Student: The target is a Streptomyces antibiotic biosynthesis monooxygenase: MTGDHRVLTLMWEARAPEGRGPDLLEWTRTRATELPDGPSAPLRTELFQAPQDRVLCLTWWRPEDGPDLPELPEPPPELITRAVHRWRFESVEVLAGT

The starting binder is an antibody Fv: VH: QVQLQQSGAELVRPGTSVKISCKASGYDIIKYFLGWVKQRPGHGLEWIGDILLVNGYTNYNEKFKGKATLTADTSSSTAYMQLSSLTSEDSAVYFCATRIEYNVYWGQGTTLTVSS VL: DIQMTQSSSSFSVSLGDRTTITCKASEDIFIFVAWFQQKPGNAPRLLISGASNLATGVPSRFSGSGSGKDYTLSITSLQTEDVATYYCQQDFTDAKTFGGGTKLEIK

Predicted structure:
């Protein structure tokens, strides 16, 4: 359904220096494990790696969790080559697989 | 809160160098990239490059390599751009800007006039 | 280098109308696009990031959309303070390329 009960997805995407993508992924994994647990945990957290030493972290949150959602921090300076990309999305529809 | 304060207008002669400053306040400047943008009259915006202040890591537009040199002084929270071998084509307004989370903050601009 | 093309350099619209400004990338930029507004004598102002994310303090009459190579900025109920030049910017690559700008005028 749409409206004020929609799940929010936070996008966090960073790019490491050449060859440092695995280090950035490990750092990001650690930060993701530090997100709230139990009733305050995100609905889902996924980590991705992509070409050119990029890491993507997506977190999904219940509508009642906002508006001050936990954010992943800025990476250590040696692990980034440009500003972190941060965007928020409303989850409109989940199409289930079998 | 977040403020970027640039140095004042410059009138300089061709063939010289100039150093433009951008002093940041209201955030932890050392952990964010700070970028520079050129705008000539009748031309759009051109991205020059950016710098991560804490370690001096830089990205440059290839067009501006050899023309612009980005540096920073973390103790004074100030980023610098030096422009060398000035010509009339370097006459422009120069902005500093930084992305902090979901927003971009801009300095007020520094007008550079290169005149014989 | 990714080229960003804004096909209209300027155009005139009536107060209260809806208008759109388009931007085309030479390669897929995967929604890594921002829109900026600049009024004469001022620094640019962020309106939209990530193709559709409205920046804090930007009126809701501004919106963005697009994917792949094709992106739009929409302004509904155009007001006099919307007279400005509008720039798109890709930040998919480290070389953050701007479009050429589209100047919006009131007829």
């Amino acid at each position: 359904m749409t409206g004020d009960h929609r799940v929010l997805t936070l996008m966090w995407e960073a790019r490491a220096p050449e060859g440092r993508g695995p280090d950035l992924l490990e750092w990001t994994r650690t930060r993701a494990t530090e997100l709230p647990d139990g009733p305050s945990a995100p609905l889902r957290t996924e980590l991705f790696q992509a070409p050119q030493d990029r890491v993507l972290c997506l977190t999904w949150w219940r509508p009642e969790d906002g508006p001050d959602l936990p954010e992943l921090p800025e990476p250590p300076p040696e692990l980034i080559t440009r500003a972190v990309h941060r965007w928020r999305f409303e989850s409109v529809e989940v199409l289930a697989g079998t | 809160q977040v403020q970027l304060q640039q140095s004042g207008a410059e009138l300089v002669r061709p063939g010289t160098s100039v150093k433009i400053s951008c002093k940041a306040s209201g955030y932890d400047i050392i952990k964010y990239f700070l970028g520079w943008v050129k705008q000539r009259p009748g031309h759009g915006l051109e991205w020059i490059g950016d710098i991560l202040l804490v370690n001096g890591y830089t990205n440059y537009n290839e067009k501006f390599k050899g023309k612009a040199t980005l540096t920073a002084d973390t103790s004074s929270s100030t980023a610098y751009m030096q422009l060398s071998s000035l010509t009339s084509e370097d006459s422009a307004v120069y902005f500093c800007a930084t992305r902090i989370e979901y927003n971009v903050y801009w300095g007020q601009g520094t007008t550079l006039t290169v005149s014989s | 280098d990714i080229q960003m093309t804004q096909s209209s350099s300027s155009f005139s619209v009536s107060l209260g109308d809806r208008t759109t400004i388009t931007c085309k990338a030479s390669e897929d930029i995967f929604i890594f696009v921002a829109w900026f507004q600049q009024k004469p004598g001022n620094a640019p102002r962020l309106l939209i990031s990530g193709a559709s994310n409205l920046a804090t303090g930007v009126p809701s009459r501004f919106s963005g959309s697009g994917s792949g190579k094709d992106y739009t900025l929409s302004i509904t109920s155009l007001q006099t303070e919307d007279v400005a030049t509008y720039y798109c910017q890709q930040d998919f690559t480290d070389a953050k390329t701007f479009g050429g700008g589209t100047k919006l005028e009131i007829k």

How does it sit?

Tutor: All structures and outcomes here are computed predictions, untested by experiment. HC and LC mark the binder's heavy and light chains, and unmarked residues are the target's. Numbering is sequential along each chain.

HC Phe33 lies against the target loop at Ile80, Thr81 and Arg82, with CDR-H2 around Pro77 and Thr81. HC Tyr102 hydrogen-bonds to Glu71 and covers the strand from Arg86 to Arg88. LC Phe32 meets Glu13, His85 and Trp87, while LC Asp94 forms a salt bridge with Arg15.

Student: What would you expect HC Tyr102Val to do to binding strength?

Tutor: Probably weaken it greatly. Valine touches only Arg86, giving up Trp87, Arg88 and the hydrogen bond to Glu71. It seems too short for this surface, and has no hydroxyl to offer.

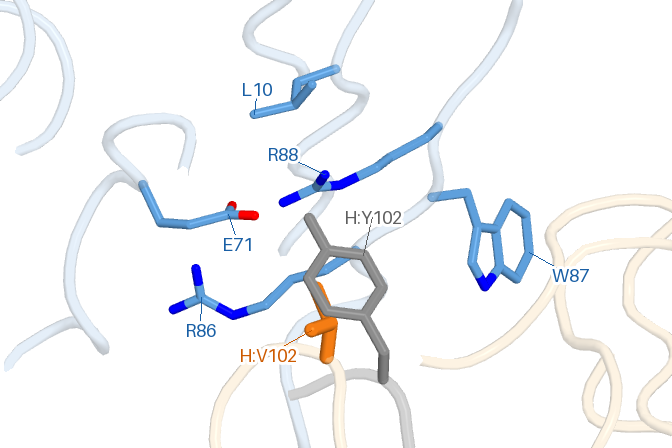
HC Tyr102Val is shown near target Glu71, Arg86, Trp87 and Arg88, with the old side chain gray, the new orange and target residues blue. The close-ups each come from a single predicted structure, whose polar contacts are dashed; the description keeps to bonds found in a majority of the models.

Student: Is the mutant with HC Arg99His and LC Ser49Glu better, worse or the same as the start?

Tutor: Predicted better, making it the running best. HC position 99 loses its faint contact with Ala83 and Val84, and LC Glu49 rests against Trp87 where serine made a hydrogen bond. Elsewhere, hydrogen bonds appear from HC Tyr102 to Arg88 and from the LC Phe92 backbone to Arg82. The benefit may be indirect, and neither swap can be credited alone.

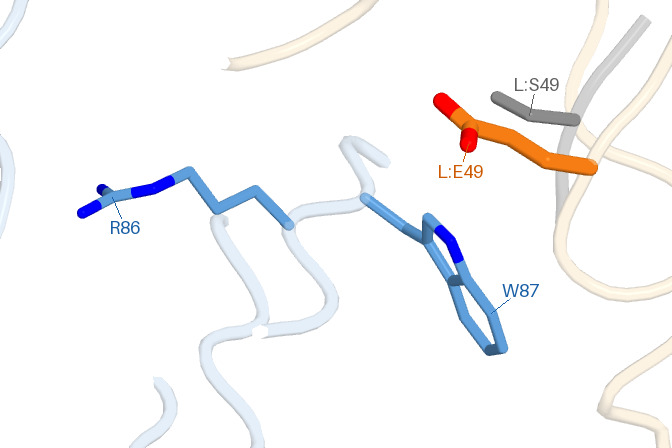
LC Ser49Glu is shown beside target Arg86 and Trp87.

Student: How would HC Tyr57Arg/Asn59Ile with LC Asp91Asn/Phe92Tyr change the interaction?

Tutor: It would likely weaken it sharply. HC Arg57 leaves Thr81 to bond with the backbone of Pro77 and Ile80, while HC Ile59 touches Thr81 without asparagine's hydrogen bond. LC Asn91 loses the hydrogen bonding to His85, and LC Tyr92 trades Arg54 and Arg82 for a backbone bond to Arg15. The new bonds apparently do not replace the old.

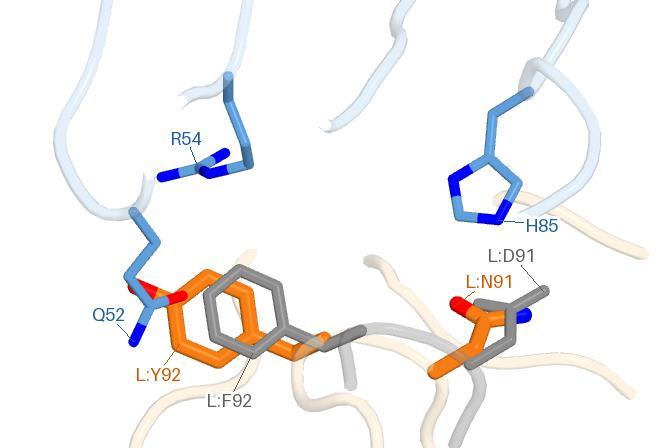
LC Asp91Asn/Phe92Tyr is shown with target Gln52, Arg54 and His85.

Student: Is complex formation favoured or disfavoured by HC Phe33Ile with LC Gly50Asp?

Tutor: Strongly disfavoured in the prediction, with no reliable placement from which to read new contacts. HC Phe33 spanned Ile80 to Ala83, and LC Gly50 grazed Trp87. Losing the broad ring or crowding a charge against tryptophan could each be responsible.

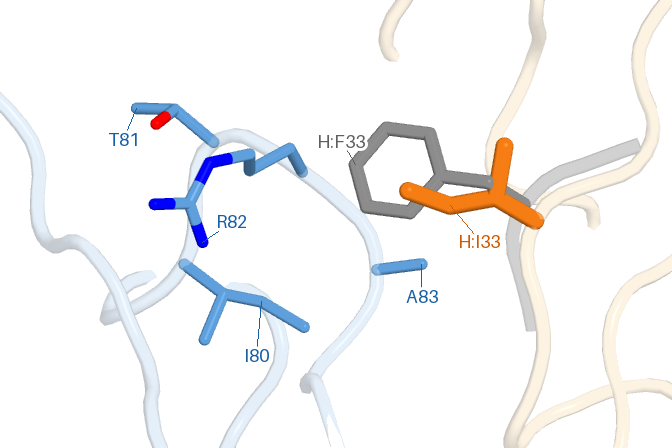
HC Phe33Ile is overlaid on the earlier pose, beside target Ile80 to Ala83.

Student: What happens to affinity with HC Tyr57His and LC Phe32Ile?

Tutor: Predicted affinity falls steeply. HC His57 keeps Thr81 and adds a bond to its backbone, but LC Ile32 retains only Trp87, losing Glu13 and His85. The recently gained bonds to Arg88 and Arg82 also go. I suspect the missing LC ring, though this mutant doesn't isolate it.

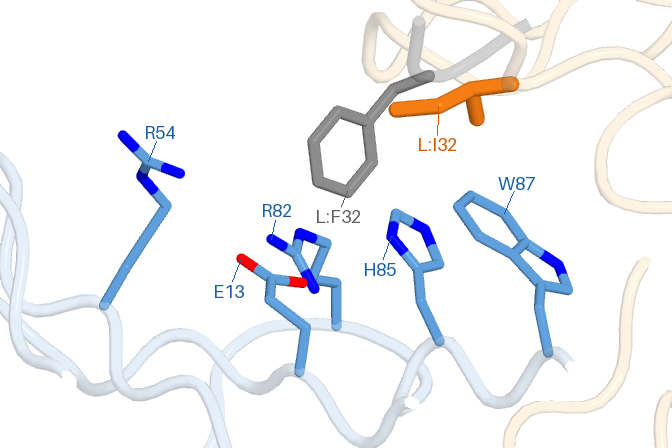
LC Phe32Ile is shown with target Glu13, His85 and Trp87.

Student: What would you expect from LC Thr93Val?

Tutor: Probably much weaker binding. Threonine only brushed Arg15 and Arg82; valine makes no lasting contact, and the neighbouring LC Phe92 loses its backbone bond to Arg82. Since the two side chains are similar in shape, the hydroxyl may help position this loop.

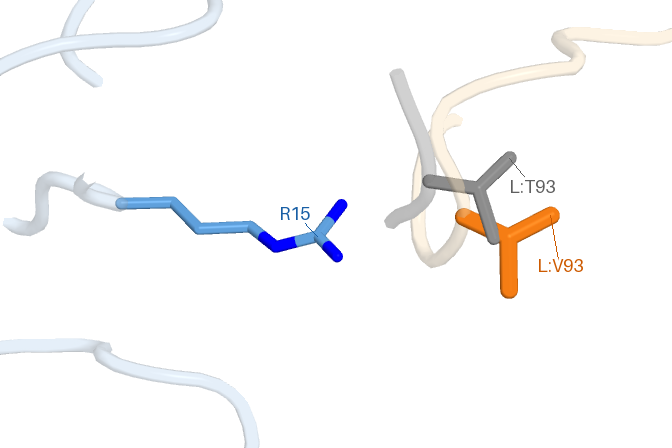
LC Thr93Val is shown near target Arg15.

Student: How does HC Tyr57Phe/Tyr102Val with LC Thr93Gln/Asp94His compare with the running best?

Tutor: It is predicted to be far worse, and its binding geometry is uncertain. The swaps remove the HC Tyr102 ring and the LC Asp94 charge that paired with Arg15, besides altering HC Tyr57 beside Thr81 and LC Thr93 near Arg15. HC Tyr102Val was already costly alone, so the others' share is unclear.

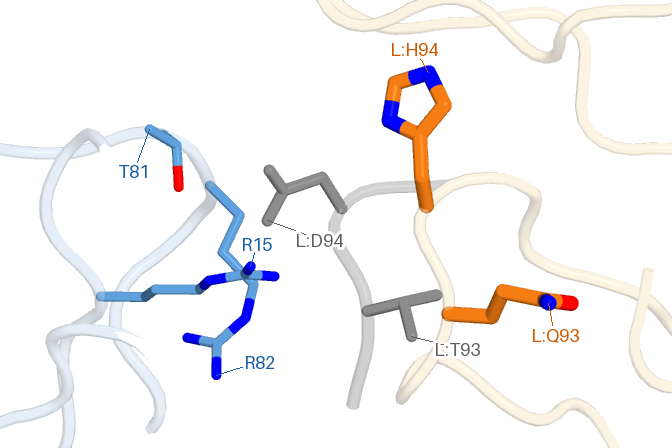
LC Thr93Gln/Asp94His is overlaid on the earlier pose, near target Arg15, Thr81 and Arg82.

Student: How would LC Glu49Leu/Asp91Gln change the interaction?

Tutor: It would weaken it, by the prediction. LC Leu49 loses Trp87, and LC Gln91 holds His85 only through its own backbone, whereas aspartate also used its side chain. Hydrogen bonds from HC Tyr102 and LC Asn53 to Arg88 disappear too. A short carboxylate may fit His85 better than an amide does.

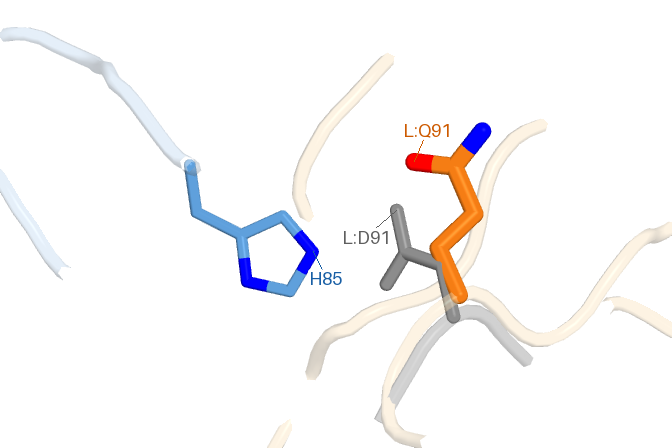
LC Asp91Gln is shown beside target His85.

Student: Do HC Asn59Tyr and LC Asn53Glu favour or disfavour the complex?

Tutor: They are computed to disfavour it heavily. HC Tyr59 touches Thr81, but its hydrogen bond moves from that residue's backbone to Ile80's. LC Glu53 keeps the bond to the Arg88 backbone yet no longer nestles against Trp87 and Arg88. The compact asparagines may simply fit better.

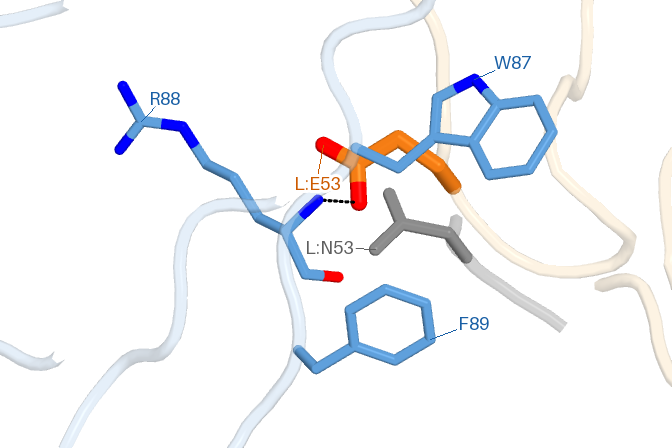
LC Asn53Glu is shown with target Trp87, Arg88 and Phe89.

Student: What happens to affinity when HC Phe33Asp/Glu101Lys is introduced?

Tutor: Modelled affinity falls. HC Glu101 paired with Arg86 but sat near the like charges of Glu71 and Glu74; lysine pairs with Glu71 instead. HC Asp33 keeps Arg82 and Ala83, bonding to the latter's backbone, but gives up Ile80 and Thr81. Neighbouring contacts shift too, and the new polar links may not repay the lost packing.

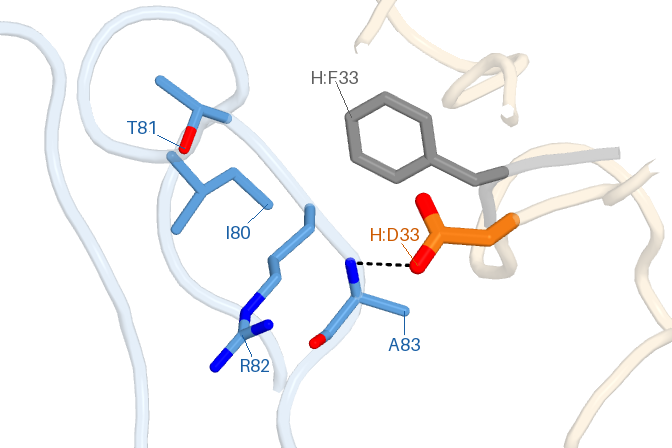
HC Phe33Asp is shown against target Ile80 to Ala83.

Student: What should LC Thr93Ile do to binding, if anything?

Tutor: Probably weaken it greatly. Isoleucine skims Arg15 and Gln52, as lightly as threonine met Arg15 and Arg82, while packing is lost elsewhere at Ala83, His85 and Arg88. Together with valine's result, this suggests that hydrophobic side chains suit this charged neighbourhood poorly.

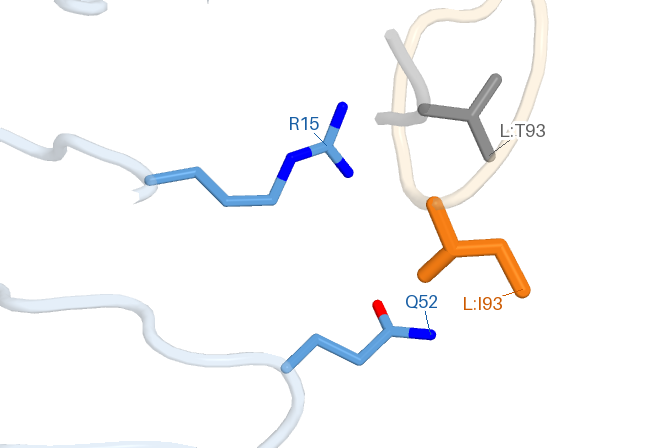
LC Thr93Ile is shown near target Arg15 and Gln52.

Student: Is the LC Ala95Val mutant better, worse or the same as the running best?

Tutor: Better in the prediction, so it is carried forward. Neither residue has a persistent target contact, though LC Phe92 now reaches Gln52. Valine might steady CDR-L3, but the contacts don't establish why it helps.

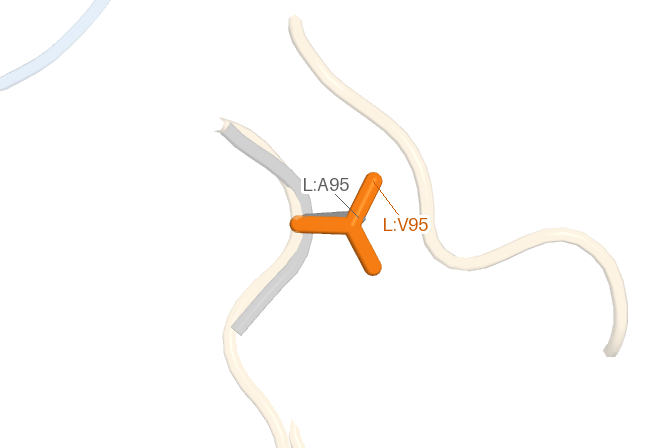
LC Ala95Val is shown with no target residue near enough to draw.

Student: How would HC Val54Ala with LC Phe30Glu/Glu49Ser/Thr93Asp change the interaction?

Tutor: It is expected to strengthen it, and this becomes the running best. LC Glu30 forms a salt bridge with Arg54, where phenylalanine had no stable contact, and LC Asp93 turns a glancing contact with Arg15 into another. The restored LC Ser49 hydrogen-bonds to Trp87 again, and HC Ala54 keeps Pro77. Matching the arginines with acids is a plausible explanation, but no swap is isolated.

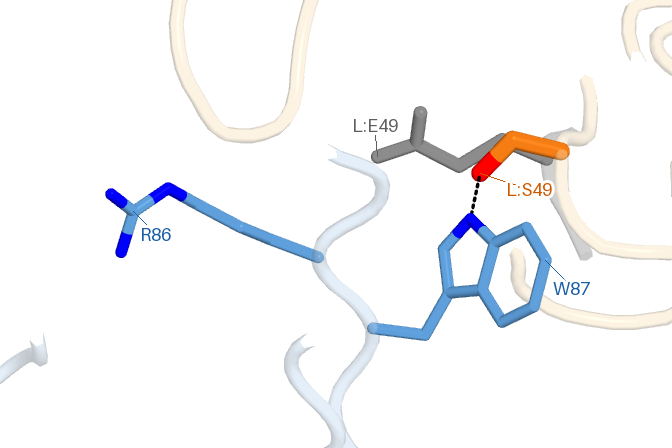
LC Glu49Ser is shown beside target Arg86 and Trp87.

Student: Is complex formation favoured or disfavoured by HC Leu52His/Ala54Leu/Asn55Ile/Tyr57Ser?

Tutor: Neither; the prediction is about the same, so the running best stays. HC positions 52, 54 and 55 all still touch Pro77, although HC His52 loses Ile80 and HC Ser57 loses Thr81. This edge seems tolerant, unless gains and losses cancel.

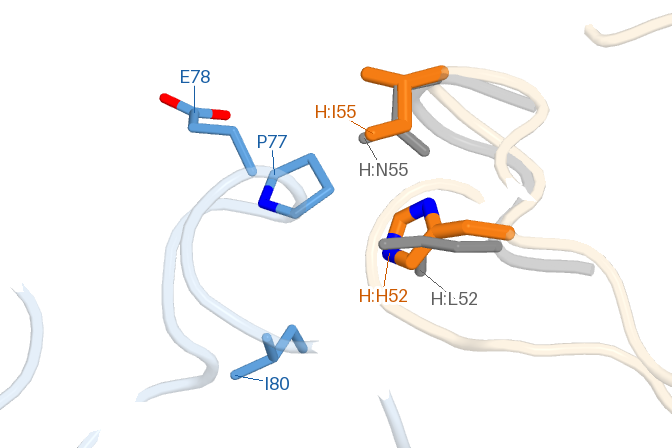
HC Leu52His/Asn55Ile is shown with target Pro77, Glu78 and Ile80.

Student: What happens to affinity with HC Phe33Ile/Leu52Asp and LC Ile31Leu/Ser49Lys?

Tutor: Predicted affinity drops sharply, and no dependable arrangement emerges. The original HC residues covered Pro77 and Ile80 to Ala83, and both LC residues met Trp87. Removing a ring and putting charges beside nonpolar groups could disturb both patches, but that is inferred from the old contacts alone.

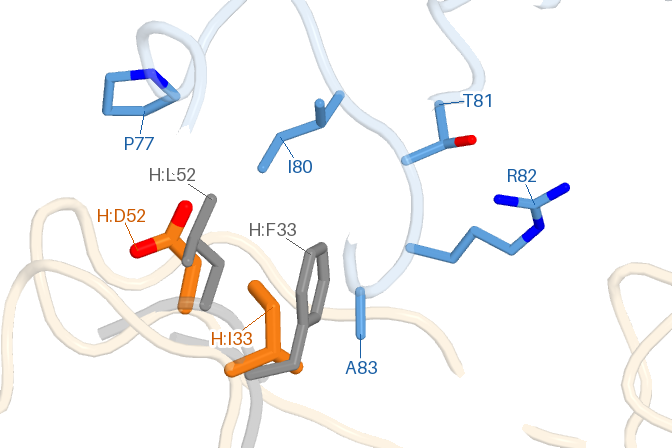
HC Phe33Ile/Leu52Asp is overlaid on the earlier pose, near target Pro77 and Ile80 to Ala83.

Student: What would you expect LC Glu30Thr/Asp94Arg to do to binding?

Tutor: Probably weaken it a great deal. LC Thr30 only grazes Arg54, and LC Arg94 touches Thr81 without aspartate's hydrogen bond there or its pairing with Arg15. New backbone bonds from LC Asp91 to Arg82 and LC Phe92 to Arg15 apparently cannot offset losing salt bridges and adding positive charge among arginines.

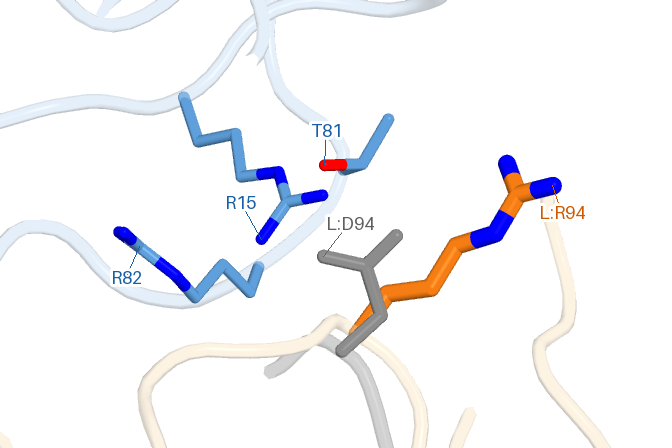
LC Asp94Arg is shown with target Arg15, Thr81 and Arg82.

Student: Which design is best overall?

Tutor: The one carrying HC Val54Ala/Arg99His and LC Phe30Glu/Thr93Asp/Ala95Val, with LC position 49 back at serine. It is predicted to bind far better than the start, with a confidently modelled interface.

Its sequence is: VH: QVQLQQSGAELVRPGTSVKISCKASGYDIIKYFLGWVKQRPGHGLEWIGDILLANGYTNYNEKFKGKATLTADTSSSTAYMQLSSLTSEDSAVYFCATHIEYNVYWGQGTTLTVSS VL: DIQMTQSSSSFSVSLGDRTTITCKASEDIEIFVAWFQQKPGNAPRLLISGASNLATGVPSRFSGSGSGKDYTLSITSLQTEDVATYYCQQDFDDVKTFGGGTKLEIK

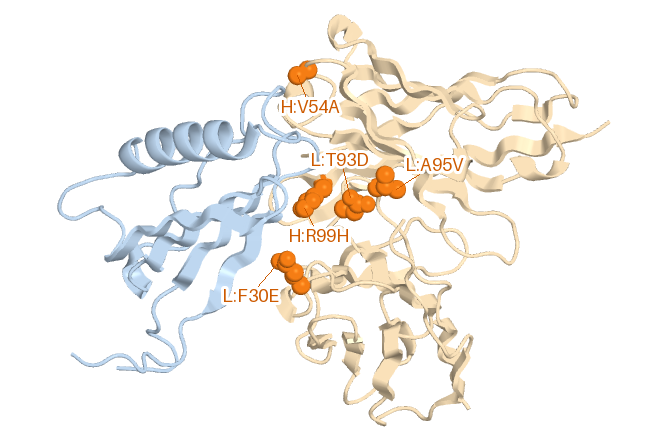
The whole final complex is shown with the target pale blue, the binder pale orange and side chains that differ from the start as orange spheres.

Student: So what does this target want from a binder?

Tutor: The predictions favour aromatic rings across its loop and strand: HC Tyr102 between Glu71 and Arg86 to Arg88, HC Phe33 over Ile80 to Ala83, and LC Phe32 against His85 and Trp87. Only the tyrosine's value is shown by a lone swap.

They also favour acids at LC 30, 93 and 94, facing Arg54 and Arg15, and compact hydrogen-bonding residues: LC Asp91 at His85, LC Asn53 at Arg88 and HC Asn59 at Thr81. That evidence comes from combined swaps, whereas valine at LC 95 helps by itself without a steady target contact. HC 52, 54, 55 and 57 appear to allow some variety.

The predictions argue against shrinking the aromatic rings, placing valine or isoleucine at LC 93, or trading the acids that face the target's arginines for neutral or positive side chains.